Side-chain swaps in a minibinder against a molybdopterin synthase subunit

The target was the molybdopterin synthase sulfur carrier subunit from Actinomycetes.

Target sequence: MADGTKAVEVRYFAAAEAVTGIRSEVVHLTARADLRELRTVLVDRHGPDLGRILAVAGYLLGPAADGRGDGEFTRELSTKVGARVDVMPPFAGG

Starting binder sequence: MPEFTPEQLREFLEMFGDSLDSEAREIYGDESLSPGEAAAEFARFFSRAARAFQRYLEREAAQ

A model of the two together, with the target as the first chain:
Amino acid sequence: MADGTKAVEVRYFAAAEAVTGIRSEVVHLTARADLRELRTVLVDRHGPDLGRILAVAGYLLGPAADGRGDGEFTRELSTKVGARVDVMPPFAGG
Amino acid sequence: MPEFTPEQLREFLEMFGDSLDSEAREIYGDESLSPGEAAAEFARFFSRAARAFQRYLEREAAQ
């Protein structure tokens, strides 16, 4: 599988789950995708309400297919994504 | 389990609190899991989140 795309499982937590209406889905991104590409795809799928959530969310990156990158948390959109991304909005009361 | 200062613990809970609640509801609502299995699964999620957040805080510090 060297065609330049990869499957990424996205899990939505809290407000993100409420806005999308789903707990998880699989999206296909370029092999070199970062969180910026992911954000663009998700907003295209789900609309600007999710975009507002993503503007304040953090991302817990799960394992790559080879098990690397497990458990990395970031807010930096240039971070490359692996096989799983958890979308984690902060506590709203802040 | 990472060592957090009280302030770091507050930041962790601010960032992750709603998501931890969401995950707990999902795991403990899964009828295919025994209580022991549910506790273990949630603890693994919690531990991963805490370790990942500790590394994030270390990156954010001006090194």

All structures and binding effects described here were predicted by computation, and none was measured.

The first candidate changed the binder's alanine 49 to glutamate and arginine 55 to lysine, both in the second helix, and the modelled interface deteriorated sharply. Ala49 had grazed target Leu60, and Arg55 had hydrogen-bonded to the backbone of target Gly71. The variant could not be placed reliably. A charge beside leucine may have been costly, but either swap could have been responsible. The starting design remained the baseline.

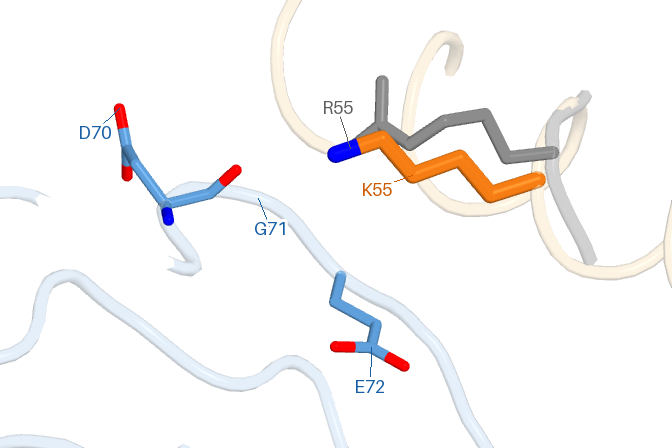
Arginine 55 to lysine, overlaid on the earlier pose, with the old side chain gray, the new one orange, and target Asp70, Gly71 and Glu72 blue. These views use one predicted model apiece and draw its polar contacts as dashes; only those that persist from model to model count as bonds in the text.

Swapping glutamate 14 to phenylalanine and serine 22 to threonine, in the first helix, was expected to help. Phe14 kept a backbone hydrogen bond to target Phe91 and added nonpolar packing against that residue and Pro90. Where Ser22 had hydrogen-bonded to target Arg23, Thr22 rested against target Phe13 and Arg23 and bonded to the backbone of Ala14. Either gain could have mattered, and both swaps entered the baseline.

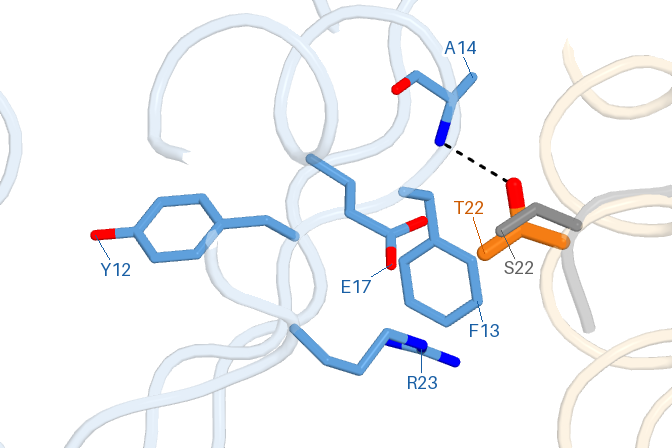
Serine 22 to threonine, with target Phe13, Ala14 and Arg23.

With alanine 52 changed to isoleucine and arginine 59 to methionine, the modelled interface became far worse. In the second helix, Ala52 had sat against target Glu72 and Phe73, while Arg59 bonded to the latter's backbone. No dependable arrangement emerged. Isoleucine may have been too bulky, and methionine's side chain cannot donate that hydrogen bond.

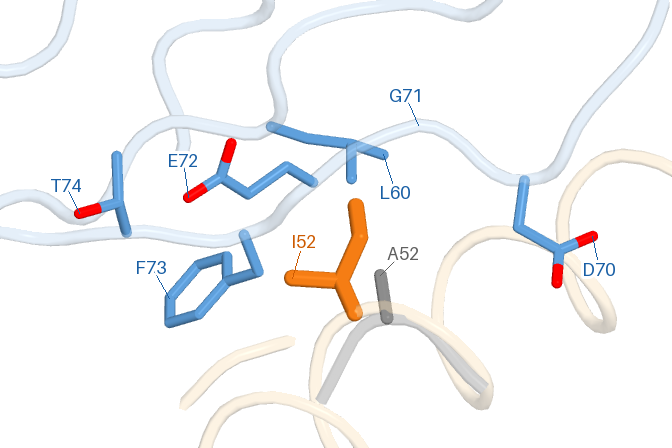
Alanine 52 to isoleucine, overlaid on the earlier pose near target Glu72 and Phe73.

Changing methionine 15 to glycine was expected to hurt badly. Met15 had lain against target Phe73 and Pro90, whereas glycine only brushed the target loop from Pro89 to Phe91. The binder's backbone bond to Phe91 also shifted from Phe14 to Glu11. Lost nonpolar surface and glycine's tendency to loosen helices were both plausible causes.

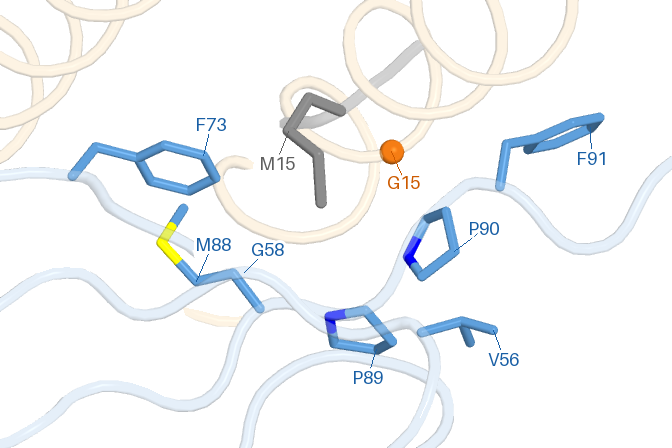
Methionine 15 to glycine, with target Phe73, Pro90 and Phe91.

The next candidate combined serine 19 to valine with threonine 22 to leucine, and the modelled interface deteriorated. Val19 retained serine's contacts with target Phe13 and Met88. Leu22 reached target Arg11 and Phe13 but, lacking a hydroxyl, gave up the bond to Ala14. Hydrogen bonds to target Phe91 and Ala92 disappeared too, suggesting a shift of the first helix.

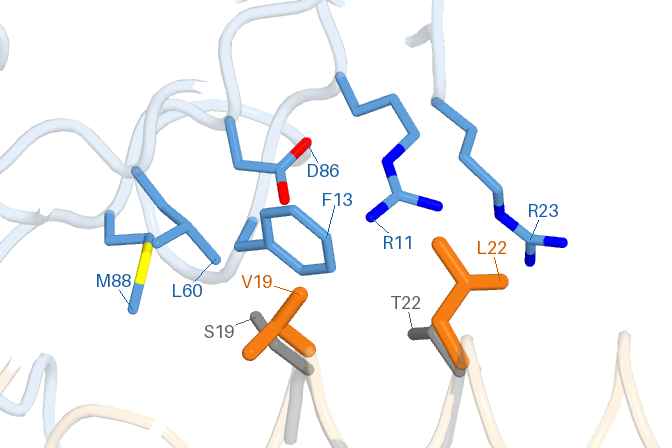
Threonine 22 to leucine and serine 19 to valine near target Arg11, Phe13 and Met88, with the old binder overlaid on the new pose.

Together, arginine 48 to phenylalanine and alanine 52 to leucine were expected to hurt severely. Arg48 had touched target Asp70 while lying near the positive charge of target Arg84. Removing that repulsion might seem useful, but the variant found no convincing position. Leucine may have crowded target Glu72 and Phe73, where alanine had fitted.

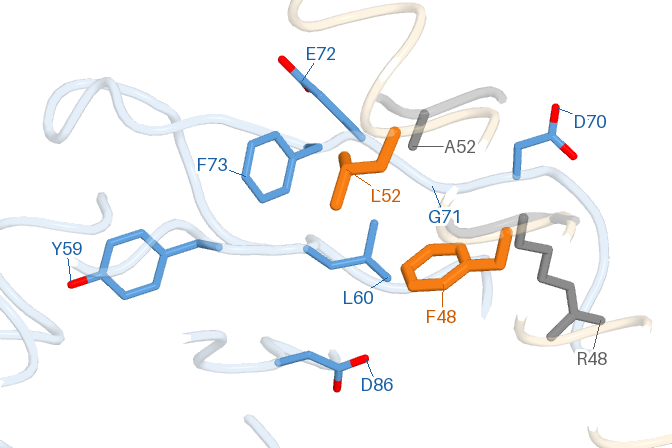
Arginine 48 to phenylalanine and alanine 52 to leucine, overlaid on the earlier pose near target Leu60, Asp70, Glu72 and Phe73.

After swaps of glutamate 26 to arginine and alanine 49 to valine, the modelled interface improved. Glu26 had formed a salt bridge with target Arg23. Arg26 paired with target Glu17 instead and bonded to the backbone of Tyr12, perhaps outweighing its repulsion from Arg23. Val49 lightly touched target Leu60 and Met88, where the baseline's alanine had no stable contact. Although binder Glu23 lost its salt bridge to target Arg11, the pair was carried forward, with neither swap's share known.

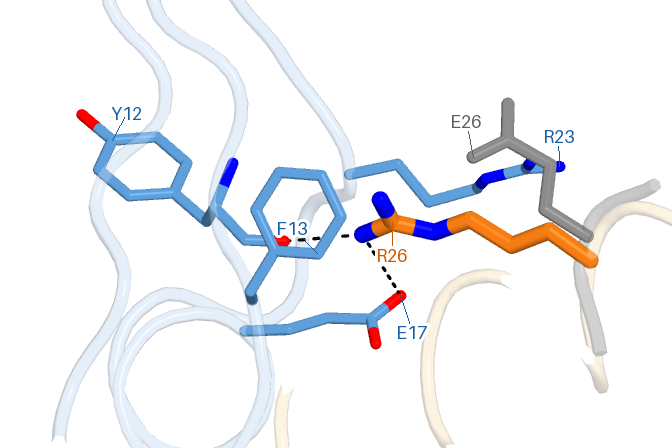
Glutamate 26 to arginine, with target Tyr12, Glu17 and Arg23.

Changing tyrosine 56 to phenylalanine left the modelled interface about as good as before. Both rings met target Phe73, so the hydroxyl appeared dispensable, even though some contacts elsewhere lapsed. The baseline kept tyrosine.

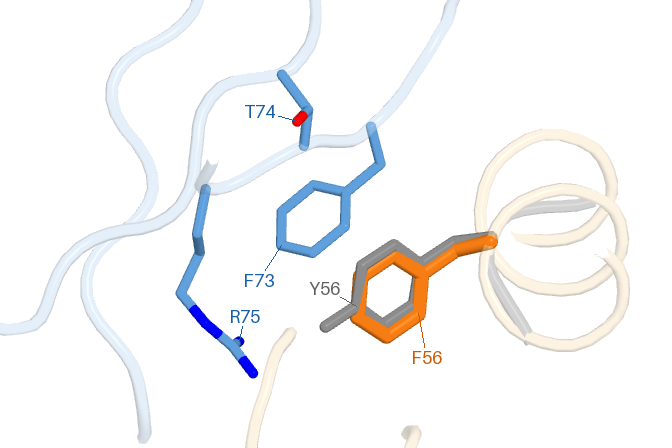
Tyrosine 56 to phenylalanine, with target Phe73, Thr74 and Arg75.

A candidate pairing methionine 15 to tyrosine with phenylalanine 53 to tyrosine was expected to hurt greatly. Tyr15 kept methionine's partners and added hydrogen bonds to target Gly58, Arg75, Met88 and Phe91, while Tyr53 still met target Phe73. However, binder Phe14 lost its packing against target Pro90 and its bond to Phe91. The contacts did not readily explain so large a decline, a reminder that extra hydrogen bonds need not improve a design.

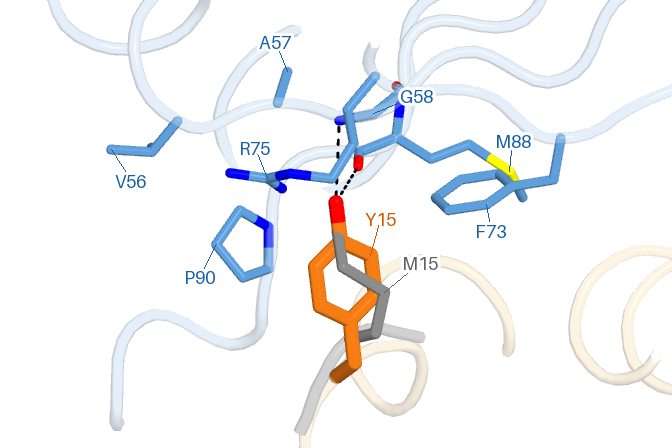
Methionine 15 to tyrosine, with target Gly58, Phe73, Arg75 and Met88.

Swapping phenylalanine 16 to tryptophan and glutamate 23 to tyrosine made the modelled interface deteriorate markedly. Trp16 added target Leu60 to the existing contacts with Phe73 and Met88, and Tyr23 stayed against target Phe13. Binder Met15 and Phe53 both lost packing. The larger ring at 16 may have displaced its neighbors, though losing the negative charge near target Arg11 could also have mattered.

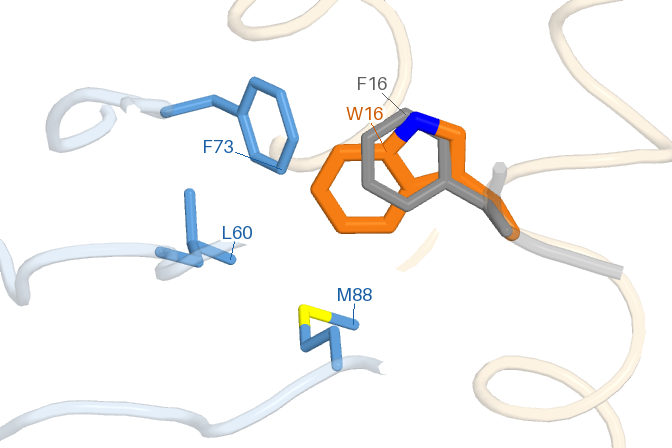
Phenylalanine 16 to tryptophan, with target Leu60, Phe73 and Met88.

Phenylalanine 14 to valine was expected to make little difference. Valine gave up the ring's packing against target Pro90 and Phe91 but preserved the backbone hydrogen bond, suggesting that the ring contributed little. The swap was not adopted.

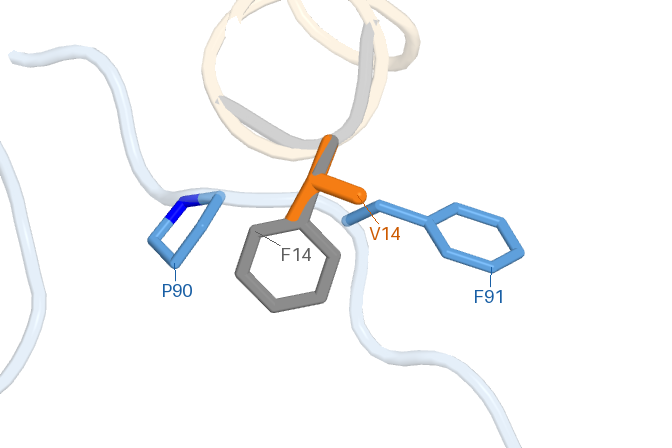
Phenylalanine 14 to valine, with target Pro90 and Phe91.

When the swap was phenylalanine 14 to arginine, the modelled interface held level. Again the ring's packing vanished and the backbone bond to target Phe91 survived. Such tolerance hinted that the earlier gain came from Thr22 or from removing glutamate, though neither was tested alone. Phe14 stayed.

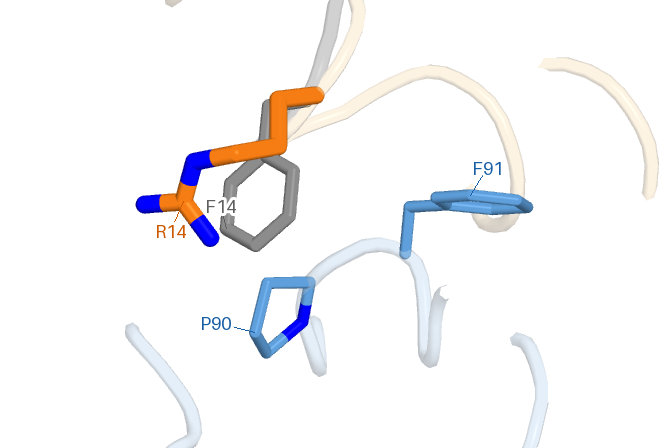
Phenylalanine 14 to arginine, with target Pro90 and Phe91.

Changing phenylalanine 16 to tyrosine along with arginine 59 to alanine was expected to do substantial harm. Tyr16 still lay against target Phe73 and Met88 but brought a hydroxyl to these nonpolar partners. Ala59 lost both the salt bridge to target Glu72 and the bond to the Phe73 backbone. Either change could have explained the decline.

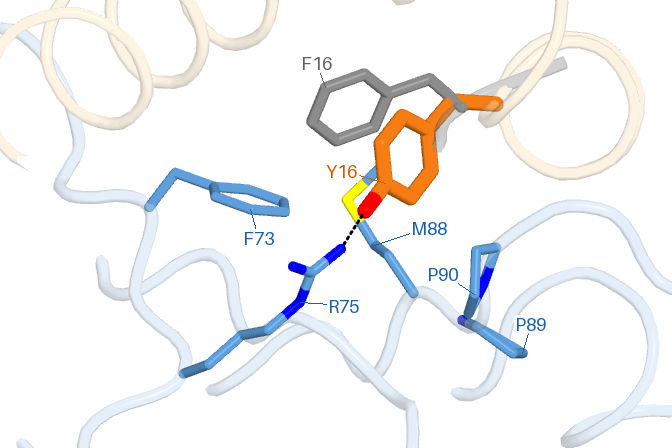
Phenylalanine 16 to tyrosine, with target Phe73, Met88 and Pro90.

With arginine 55 swapped to tyrosine and tyrosine 56 to phenylalanine, the modelled interface deteriorated steeply. Arg55 had formed a salt bridge with target Asp70 and bonded to the Gly71 backbone, while Tyr56 had leaned on target Phe73. Neither replacement held a lasting contact. Since Phe56 alone had been neutral, losing an arginine suited to this acidic loop was the likelier cause.

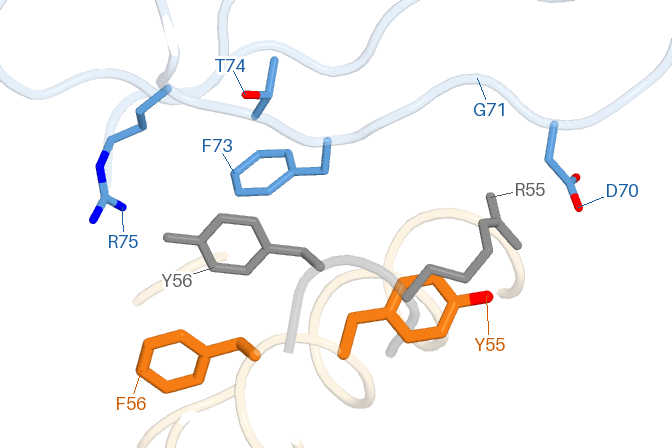
Arginine 55 to tyrosine and tyrosine 56 to phenylalanine, with target Asp70, Gly71 and Phe73.

Combining phenylalanine 14 to tyrosine with tyrosine 56 to phenylalanine was expected neither to help nor to hurt. Tyr14 reproduced the contacts with target Pro90 and Phe91, and Phe56 remained against target Phe73. A hydroxyl seemed unimportant at either site, and the baseline stood.

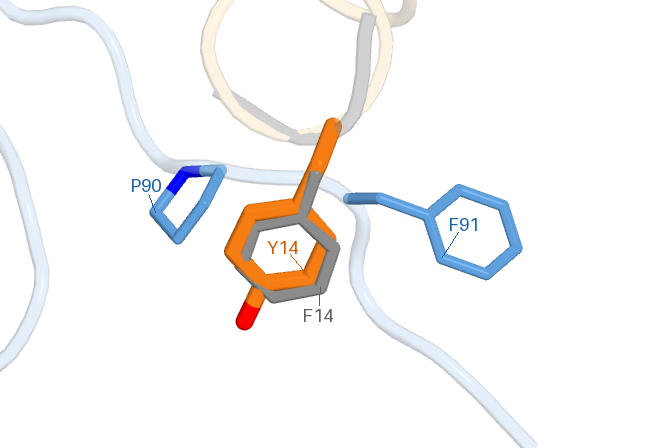
Phenylalanine 14 to tyrosine, with target Pro90 and Phe91.

Serine 19 to tyrosine caused a large deterioration in the modelled interface. Beyond serine's contacts with target Phe13 and Met88, tyrosine reached Leu60 and hydrogen-bonded to Arg11 and Asp86. Meanwhile, binder Asp18 and Thr22 lost their bonds to the target backbone, and binder Glu23 left target Phe13. The large ring probably made room for itself at its neighbors' expense.

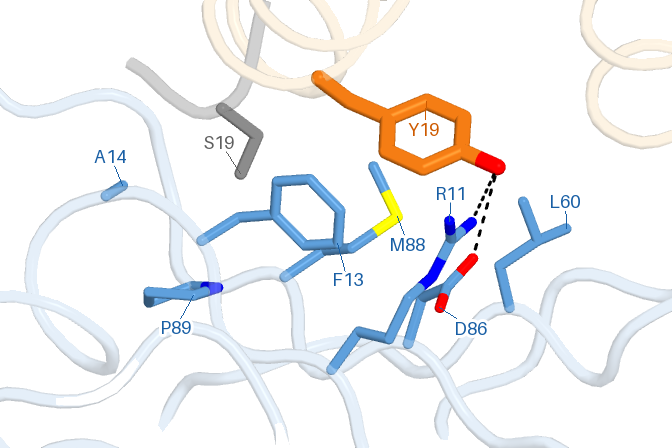
Serine 19 to tyrosine, with target Arg11, Phe13, Asp86 and Met88.

Changing phenylalanine 16 to valine was expected to help. Valine maintained the packing against target Phe73 and Met88. Binder Glu23 regained its salt bridge to target Arg11, although binder Met15 lost contact with target Pro90. A compact side chain may have let the helix settle better, consistent with the poor showing of candidates carrying larger rings here. This became the baseline.

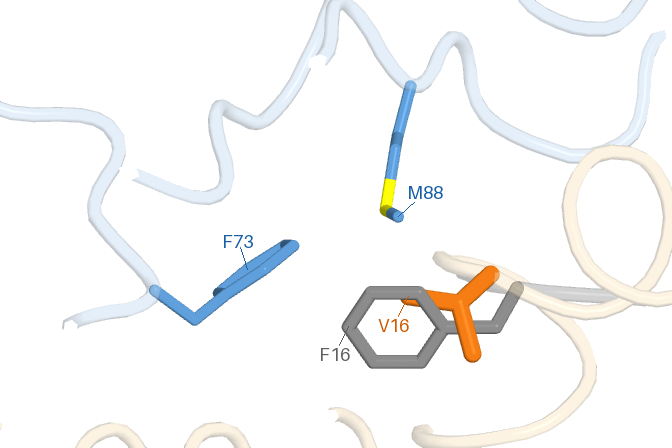
Phenylalanine 16 to valine, with target Phe73 and Met88.

On its own, alanine 52 to leucine made the modelled interface far worse. Alanine had nestled against target Glu72 and Phe73, and with leucine the binder could not be positioned with confidence. Every candidate that enlarged this residue behaved that way, pointing to a lack of room.

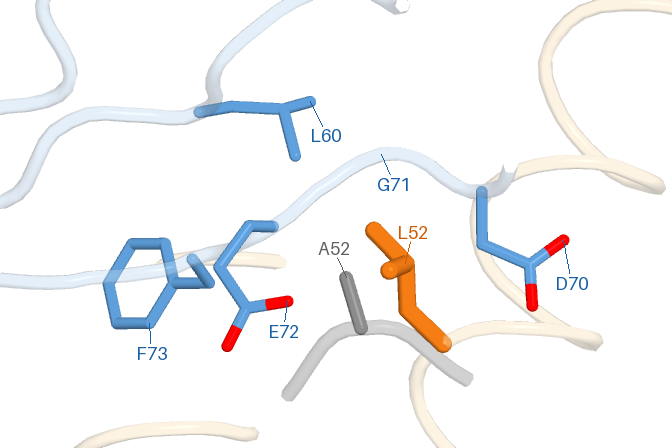
Alanine 52 to leucine, overlaid on the earlier pose near target Gly71, Glu72 and Phe73.

The best design overall carried glutamate 14 to phenylalanine, phenylalanine 16 to valine, serine 22 to threonine, glutamate 26 to arginine and alanine 49 to valine. Its interface was modelled with confidence and predicted to be far better than that of the start.

Final binder sequence: MPEFTPEQLREFLFMVGDSLDTEARRIYGDESLSPGEAAAEFARFFSRVARAFQRYLEREAAQ

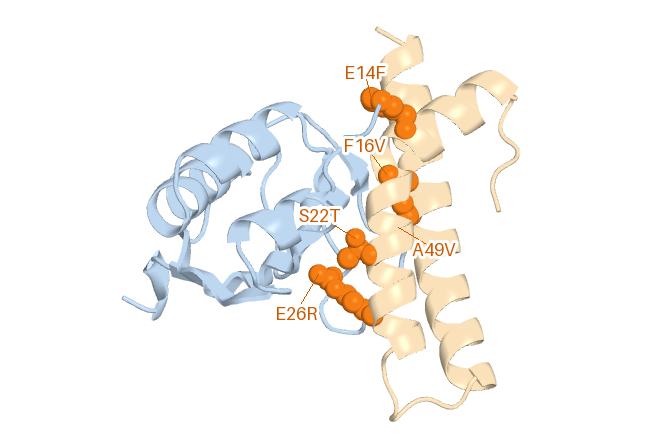
The final complex, with the target pale blue, the binder pale orange and side chains that differ from the start as orange spheres.

The predictions favored a binder that covered target Phe13, Phe73 and Met88 with compact residues at positions 16, 19 and 52, supported by its aromatic Phe45, Phe53 and Tyr56. Valine was preferred at 16, serine at 19 and alanine at 52, while methionine fared best among the candidates varying position 15. Position 56 accepted phenylalanine or tyrosine, and position 14 tolerated varied side chains while its backbone bonded to target Phe91.

Around that center, the favored design placed Thr22 by the target's Ala14 backbone, Glu23 by target Arg11, Arg26 by target Glu17, and Arg55 and Arg59 along the target's acidic stretch from Asp70 to Phe73, although the evidence for these came from paired swaps. The predictions argued against bulk at 19 or 52 and glycine at 15 and, less directly, against larger rings at 16 or removing the arginines at 55 and 59.